Researcher: The target is a putative acetyltransferase from Hyphomicrobium, possibly a single domain of it. The site is an acidic surface of strands, loops and helix surrounding a hydrophobic patch, and the binder is an 83-residue minibinder.

Target sequence: MSNEFPLRPFLPADTMALRDLFAQSIEELTADDYDEDQRLAWAASAADADAFRARLGGTLTLIVQVEGEYLGFGSLKDNKTIDMLYVHPDFAGEGVGSAIADALEKIAGARGAEAVTVDASDTAMPFFEGRGYAAVQRNSVPRDDQWLSNTTMIKPLKDAKAKAETSAKPS

Starting binder: VEEEFEALLEKYRDTSYMSKRAQLLLKLVKAVFKRFKRYKALTGEEDEADIAALRELREKFLAQLAKDAAKRARGEDPDAPDD

Backbone model:
Amino acid sequence: MSNEFPLRPFLPADTMALRDLFAQSIEELTADDYDEDQRLAWAASAADADAFRARLGGTLTLIVQVEGEYLGFGSLKDNKTIDMLYVHPDFAGEGVGSAIADALEKIAGARGAEAVTVDASDTAMPFFEGRGYAAVQRNSVPRDDQWLSNTTMIKPLKDAKAKAETSAKPS
Amino acid sequence: VEEEFEALLEKYRDTSYMSKRAQLLLKLVKAVFKRFKRYKALTGEEDEADIAALRELREKFLAQLAKDAAKRARGEDPDAPDD
């Protein structure tokens, strides 16, 4: 499974391809949950290519690329928060999102995070629920003249329990 | 270009017998072909990079089918990891 969807780090040259993927994913995957004006406003958040590149480069961003084609990307901010997770619409439900989330969660845990959080769109919420994230807060986020709902979700990591048990050892 | 890839996708319409790798390669052909058609519809031009990508993916797909068939002939599982 993991060998089918190899992961690599983001490079600045990927910016325009990922911007296209971001817009395409929003347009094609979220229509059941967000209307056209909301989706346009959401996609417009990547309109400034320099700002988008800085956002991707300022976080741990991983890409799934197979035979030169971009299938998905995701980013981990502050070793705690999944900032972005987007999958090519033609590959939705094929395990690309899971491969990315697995890697980001593993890296977060290995670097000491006790939990991972995400502000999940209504479209993404079932995906994160299936991975063991629990909803803790409903949000409404302004985008230009639109308001988009999302949900803050949290997943405790296994390494936090192992670390707590080790700390109880007498010396 | 359109006719040759429409024919390819029709010929391999049933993917249930294919290995996971072969199915992935064919799905990549479908995705790039969709992008090729969209670009042509919007611009009136054929993107040469898309044509090159399509032909390379087709070659890899057909080679994968042949590799899978050879594995089955030896009694091996085409989805099993390589040594």
């Amino acid at each position: 499974m993991s060998n089918e969807f190899p992961l690599r780090p983001f490079l600045p040259a990927d910016t325009m391809a990922l911007r296209d993927l971001f817009a395409q994913s929003i347009e094609e995957l979220t229509a059941d949950d967000y209307d056209e004006d909301q989706r346009l406003a959401w996609a417009a958040s990547a309109a400034d290519a320099d700002a988008f590149r800085a956002r991707l480069g300022g976080t741990l961003t991983l890409i799934v690329q197979v035979e030169g084609e971009y299938l998905g990307f995701g980013s981990l901010k502050d070793n705690k928060t999944i900032d972005m997770l987007y999958v090519h619409p033609d590959f939705a439900g094929e395990g690309v999102g899971s491969a990315i989330a697995d890697a980001l969660e593993k890296i977060a845990g290995a670097r000491g995070a006790e939990a991972v959080t995400v502000d999940a769109s209504d479209t993404a919420m079932p995906f994160f629920e299936g991975r063991g994230y629990a909803a803790v807060q409903r949000n409404s986020v302004p985008r230009d003249d639109q308001w988009l709902s999302n949900t803050t979700m949290i997943k405790p990591l296994k390494d936090a329990k192992a670390k707590a048990e080790t700390s109880a050892k007498p010396s | 270009v359109e006719e040759e890839f429409e024919a390819l996708l029709e010929k391999y319409r049933d993917t249930s017998y294919m290995s996971k790798r072969a199915q992935l390669l064919l799905k990549l052909v479908k995705a790039v072909f969709k992008r090729f058609k969209r670009y042509k519809a919007l611009t009136g031009e054929e993107d040469e990079a898309d044509i090159a990508a399509l032909r390379e993916l087709r070659e890899k797909f057909l080679a994968q089918l042949a590799k899978d068939a050879a594995k089955r002939a030896r009694g091996e599982d085409p989805d099993a990891p390589d040594d």

How do they meet?

Modeller: All structures and outcomes here are computed predictions, with no measurement behind them. On binder helix 2, L24, L28 and A31 gather around target F91, with L28 also reaching V66, E67 and E69. Salt bridges surround them: binder R21 and K60 pair with target E67, K27 with E94, K34 with E28 and D90, and R35 with E69.

Researcher: With the starting design as the current lead, what does A31F+F36R+K37L do?

Modeller: It ranks worse and is dropped. Binder F31 extends beyond alanine's contact with target F91 to E69, H88 and D90, while positions 36 and 37 make no lasting contact before or after. The ring may fit awkwardly, or the other edits may disturb the binder itself.

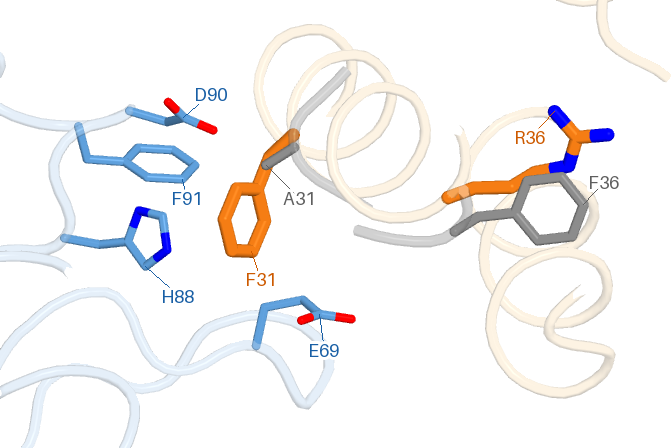
A31F+F36R is shown with target E69, H88, D90 and F91, with old side chains gray, new ones orange and target residues blue. Here and below, any dashes link polar atoms that lie close in one sampled model; the text goes by what most predictions agree on, which may be fewer bonds.

Researcher: What about A53K?

Modeller: It scores above the start and becomes the current lead. On binder helix 3, alanine only grazes target E69, whereas lysine hydrogen-bonds to the backbone of E67. A long, positive side chain plausibly suits this acidic stretch. Binder A31 also gains contact with target D90, though binder E56 now lies near the similarly charged target E67.

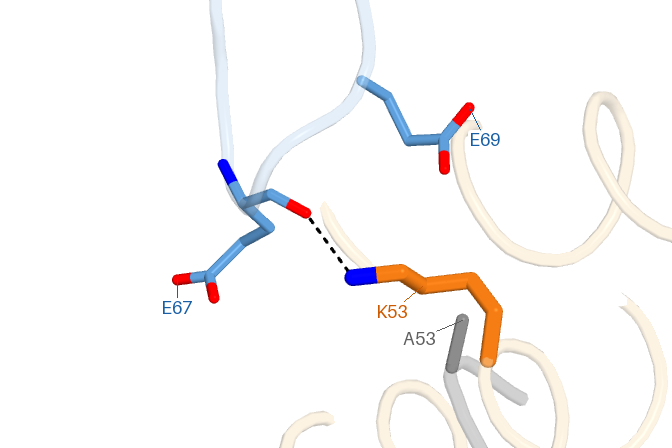
A53K is shown with target E67 and E69.

Researcher: How does P81D fare?

Modeller: It ranks about level, so proline stays. This binder loop position goes from having no regular partner to hydrogen-bonding with the backbone of target M1. A bond to a potentially mobile chain end may be worth little.

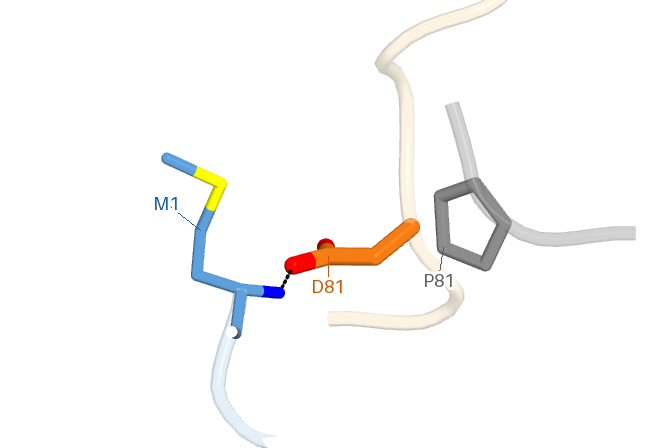
P81D appears with target M1, with the old binder superimposed on the new pose.

Researcher: And A31G+K53S?

Modeller: That candidate scores far below the current lead. Binder G31 hardly reaches target D90, where alanine rested, and S53 trades the hydrogen bond to target E67 for a faint touch on E69. Glycine may also loosen helix 2, but the effects cannot be separated.

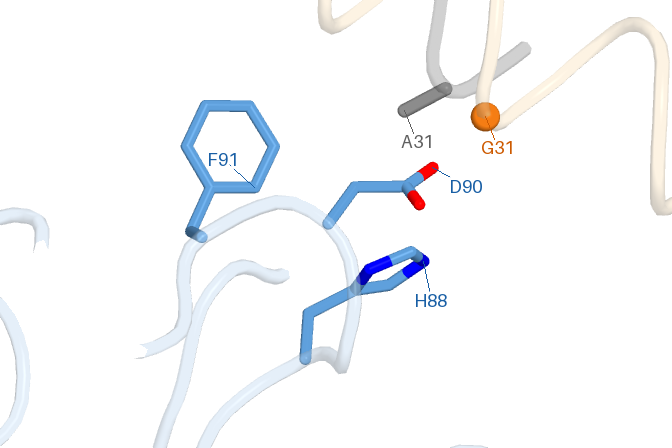
A31G is shown with target H88, D90 and F91.

Researcher: What happens with K27L?

Modeller: The calculation disfavors it. Leucine on binder helix 2 still lies against target F91 and E94, but cannot form lysine's salt bridge to E94. That suggests the position benefits from a charged tip as well as a nonpolar stem.

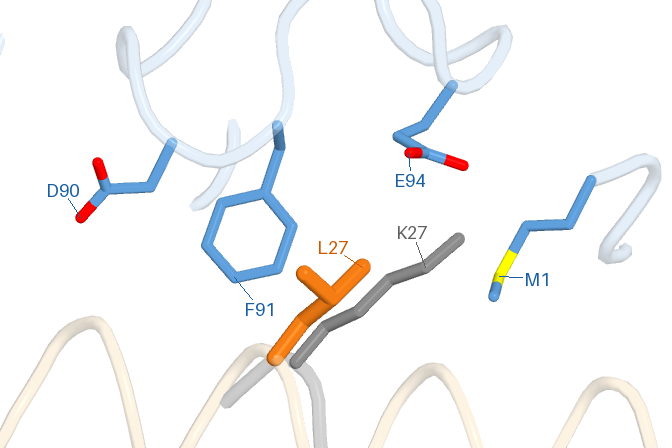
K27L appears with target M1, D90, F91 and E94.

Researcher: How about L24V+R35Y?

Modeller: It ranks far worse. In the current lead, binder L24 rests on target V66 and F91, and binder R35 pairs with target E69. The candidate cannot be placed reliably, so its contacts are unknown. Removing the charge at 35 is a plausible cause, though it is not isolated.

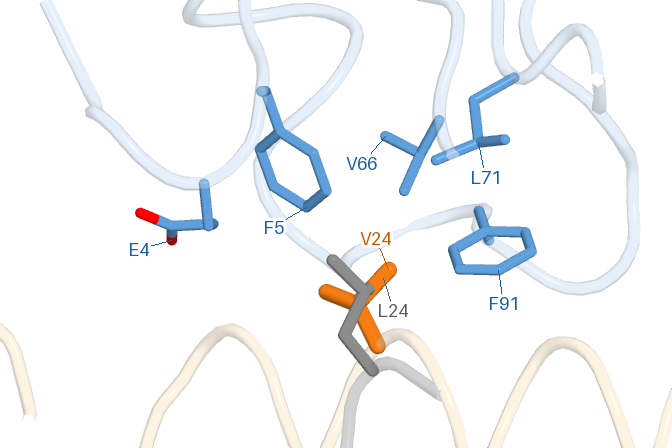
L24V is shown with target E4, F5, V66, L71 and F91.

Researcher: What does Q23R+A31F+K53A give?

Modeller: It scores below the current lead. Binder position 23 has no consistent partner either way, while F31 spreads from target D90 onto E69, H88 and F91. However, A53 loses the hydrogen bond to target E67, and binder K34 loses its salt bridge to target E28. Those losses may outweigh the added packing.

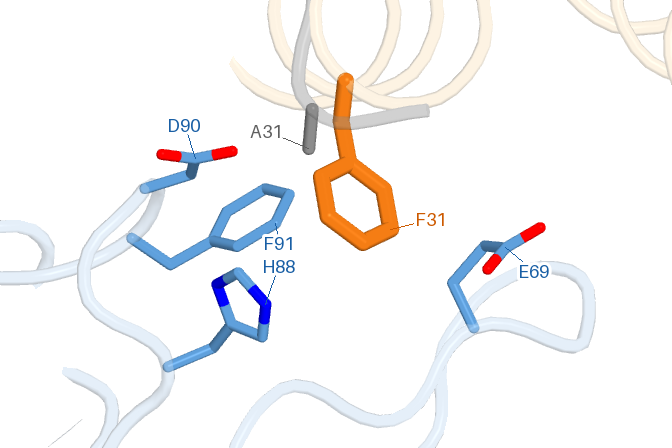
A31F appears with target E69, H88, D90 and F91.

Researcher: And R38N?

Modeller: The ranking is essentially unchanged, and arginine stays. Asparagine gives up binder R38's salt bridge to target E27 without finding another partner, so this pairing, far along helix 2, seems dispensable.

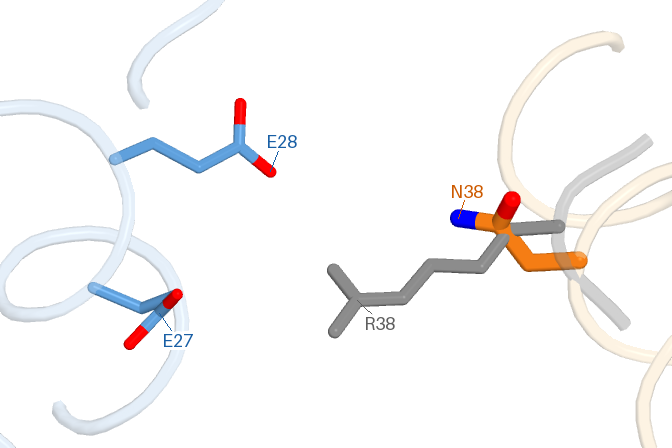
R38N is shown with target E27 and E28.

Researcher: What comes of A31M+K34R?

Modeller: The calculation favors it, and both edits join A53K in the current lead. Where alanine met target D90, binder M31 also contacts E69, L71, H88 and F91. Binder R34 keeps lysine's salt bridges to target E28 and D90. Flexible methionine may thread toward L71, which phenylalanine does not engage, although this pair alone cannot assign the credit.

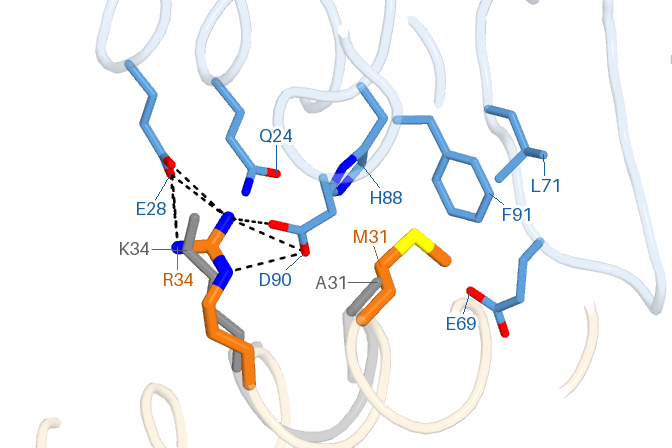
A31M+K34R appears with target Q24, E28, E69, L71, H88, D90 and F91.

Researcher: How does L28E+R34K+R35H compare?

Modeller: It scores far below the current lead, and no dependable arrangement emerges. Binder L28 had covered target V66, E67, E69 and F91, so glutamate would put negative charge among hydrophobic and acidic groups. Mostly neutral histidine would probably lose R35's salt bridge to target E69. Lysine at 34 paired with target E28 and D90 earlier, making it a less likely cause.

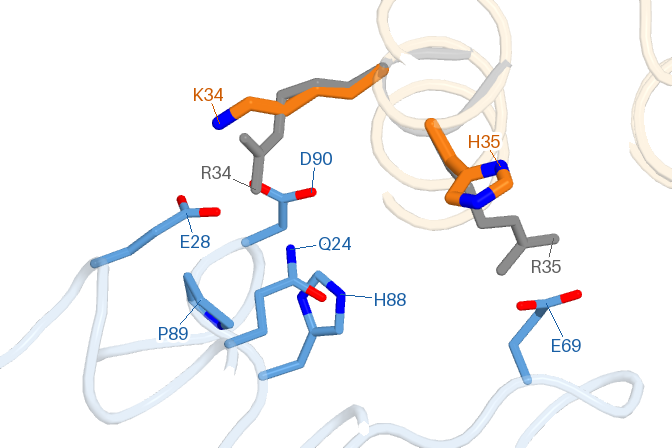
R34K+R35H is shown with target Q24, E28, E69, H88, P89 and D90, with the candidate superimposed on the earlier design's pose.

Researcher: What about K53A alone?

Modeller: It ranks about the same, and K53 is retained. Alanine loses the hydrogen bond to the target E67 backbone and merely brushes E69. Lysine helped earlier, so perhaps it matters less with binder M31 and R34 present. The contacts do not settle why.

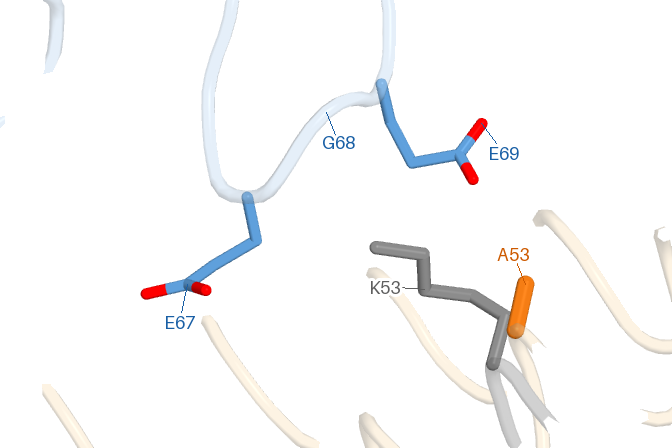
K53A appears with target E67, G68 and E69.

Researcher: And K27P?

Modeller: This edit ranks worse. Binder P27 keeps contact with target F91 but loses both the packing and the salt bridge with E94. As with leucine, the missing charge is a likely cost, and proline may also distort helix 2.

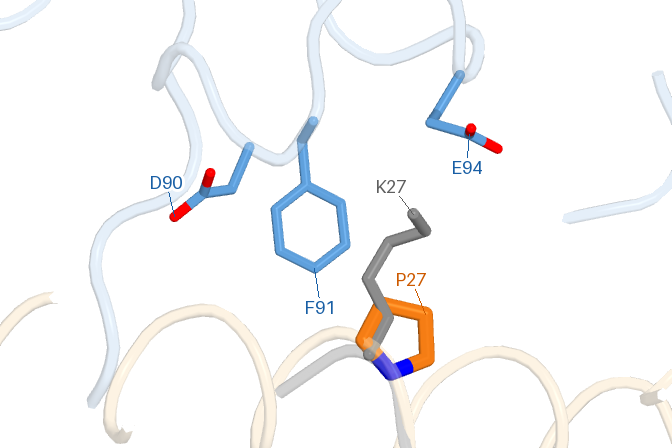
K27P is shown with target D90, F91 and E94.

Researcher: What does R34Q do?

Modeller: It is disfavored by the calculation. Arginine's salt bridges to target E28 and D90 give way to a glancing contact with D90, and binder R38 loses its pairing with target E27. Glutamine is polar but neutral, which suggests these acids call for a positive partner.

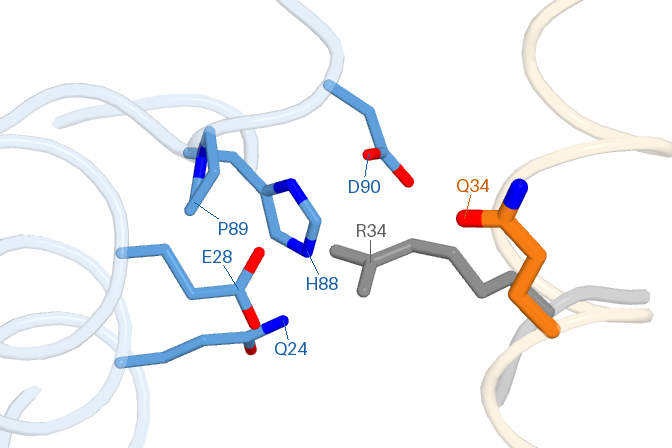
R34Q appears with target Q24, E28, H88, P89 and D90.

Researcher: How does M31L fare?

Modeller: It scores below the current lead. Binder L31 retains target H88 and F91 but lets go of E69, L71 and D90. Binder R38's bridge to target E27 and K60's packing against target E67 also disappear. Both side chains are hydrophobic, so methionine's longer, unbranched shape probably makes the difference.

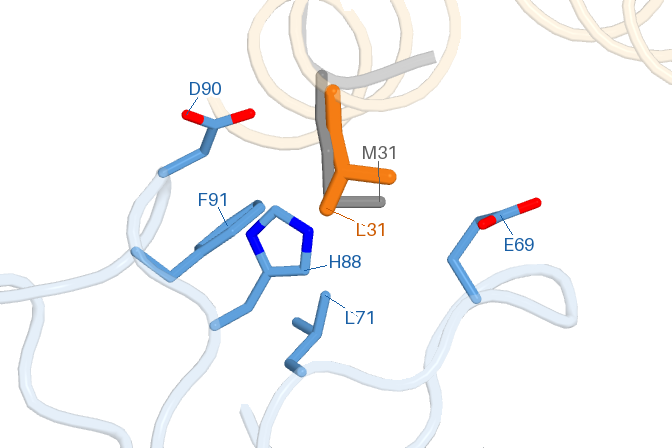
M31L is shown with target E69, L71, H88, D90 and F91.

Researcher: What about L24V+L28I+P81M?

Modeller: It comes out roughly even and is not kept. Binder position 24 shifts from target V66 and F91 to E4 and F5. Binder I28 keeps target V66, E69 and F91 but misses E67, and position 81 loses its faint touch on target M1. Binder K20 now meets target E4, and K53 forms a salt bridge with target E69, so gains and losses may cancel.

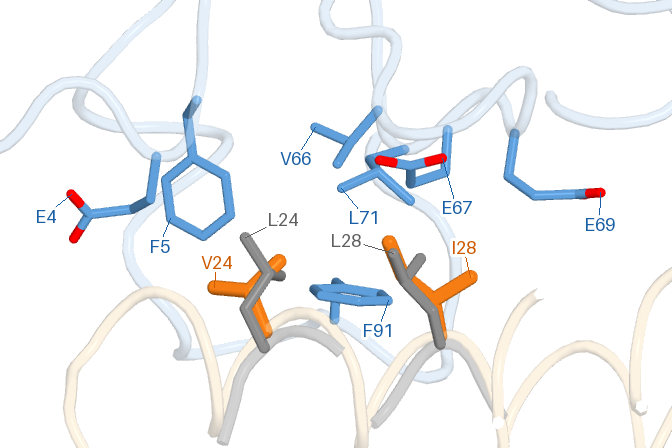
L28I+L24V appears with target E4, F5, V66, E67, E69, L71 and F91.

Researcher: And L24V+K27R+A70E?

Modeller: That candidate ranks better and becomes the current lead. Binder R27 preserves lysine's contacts with target F91 and E94, including the salt bridge, and adds packing and a backbone hydrogen bond at D90. Binder V24 again moves to target E4 and F5, with K20 meeting E4. Position 70, on binder helix 3, has no stable target contact either way. Arginine's broad hydrogen-bonding tip may explain the gain, but that edit is not isolated.

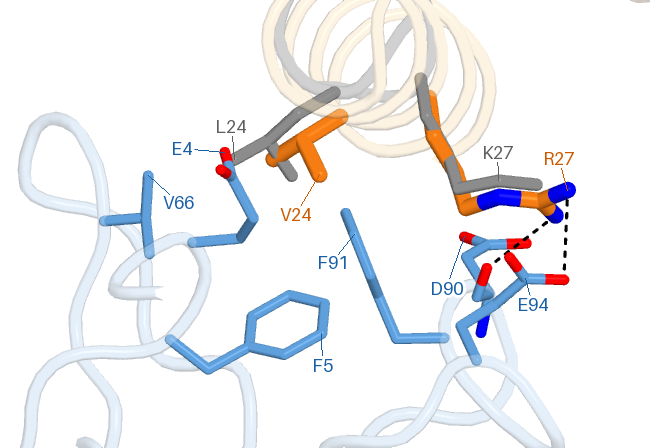
K27R+L24V is shown with target E4, F5, V66, D90, F91 and E94.

Researcher: What happens with R21N+R27G+L28V?

Modeller: It ranks worse and is set aside. Binder N21 loses the salt bridge to target E67 and only skims N3 and E4. Binder G27 gives up target D90 and E94 and scarcely meets F91, while V28 keeps target V66, E69 and F91 but loses E67. New contacts from binder V24 to target V66 and from K53 to E69 apparently fail to compensate.

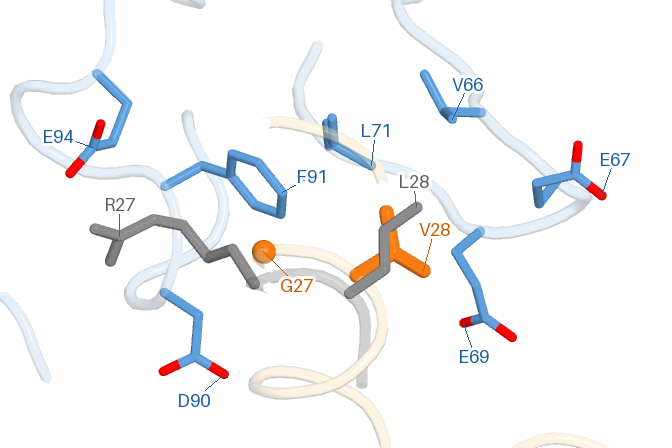
L28V+R27G appears with target V66, E67, E69, L71, D90, F91 and E94.

Researcher: Which design is best overall?

Modeller: The one carrying L24V+K27R+A31M+K34R+A53K+A70E, which ranks far better than the start and has a confidently predicted interface.

Its sequence is: VEEEFEALLEKYRDTSYMSKRAQVLLRLVKMVFRRFKRYKALTGEEDEADIAKLRELREKFLAQLAKDAEKRARGEDPDAPDD

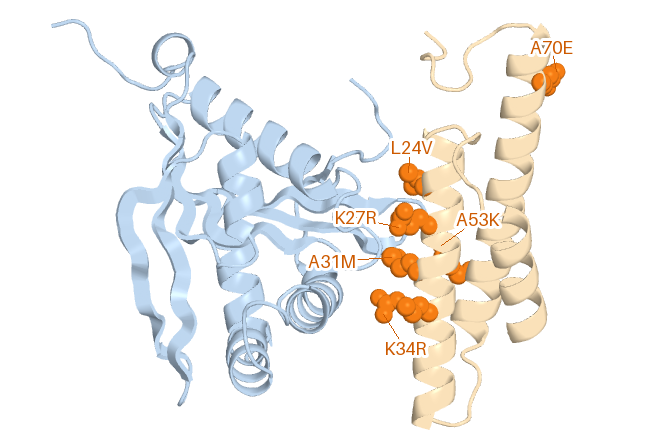
The whole final complex is shown with the target pale blue, the binder pale orange and side chains that differ from the start as orange spheres.

Researcher: What does this target want from a binder?

Modeller: The predictions favor a helix with a hydrophobic center and positive flanks. At the center, binder L28 covers target V66 and F91, and M31 reaches L71 and H88. Methionine ranks above leucine at 31, and candidates with phenylalanine or glycine there fall behind, though always alongside other edits. Valine at 24 and isoleucine at 28 appear tolerated in some combinations.

On the flanks, the predictions favor long, positive side chains at binder 27, facing target E94, and at 34, facing E28 and D90. The best design has arginine at both. It also keeps R21 and K60 against target E67 and R35 against E69, although their separate contributions are untested. Binder K53 helps in one setting and seems optional in another, while the contacts at 38 and 81 appear to matter little.

The calculations argue against neutralizing binder 27 or 34. They also disfavor the candidates that put glycine or proline into the contacting face of helix 2 and, with less certainty about the individual edits, those that place an acid at 28 or remove the charge at 35.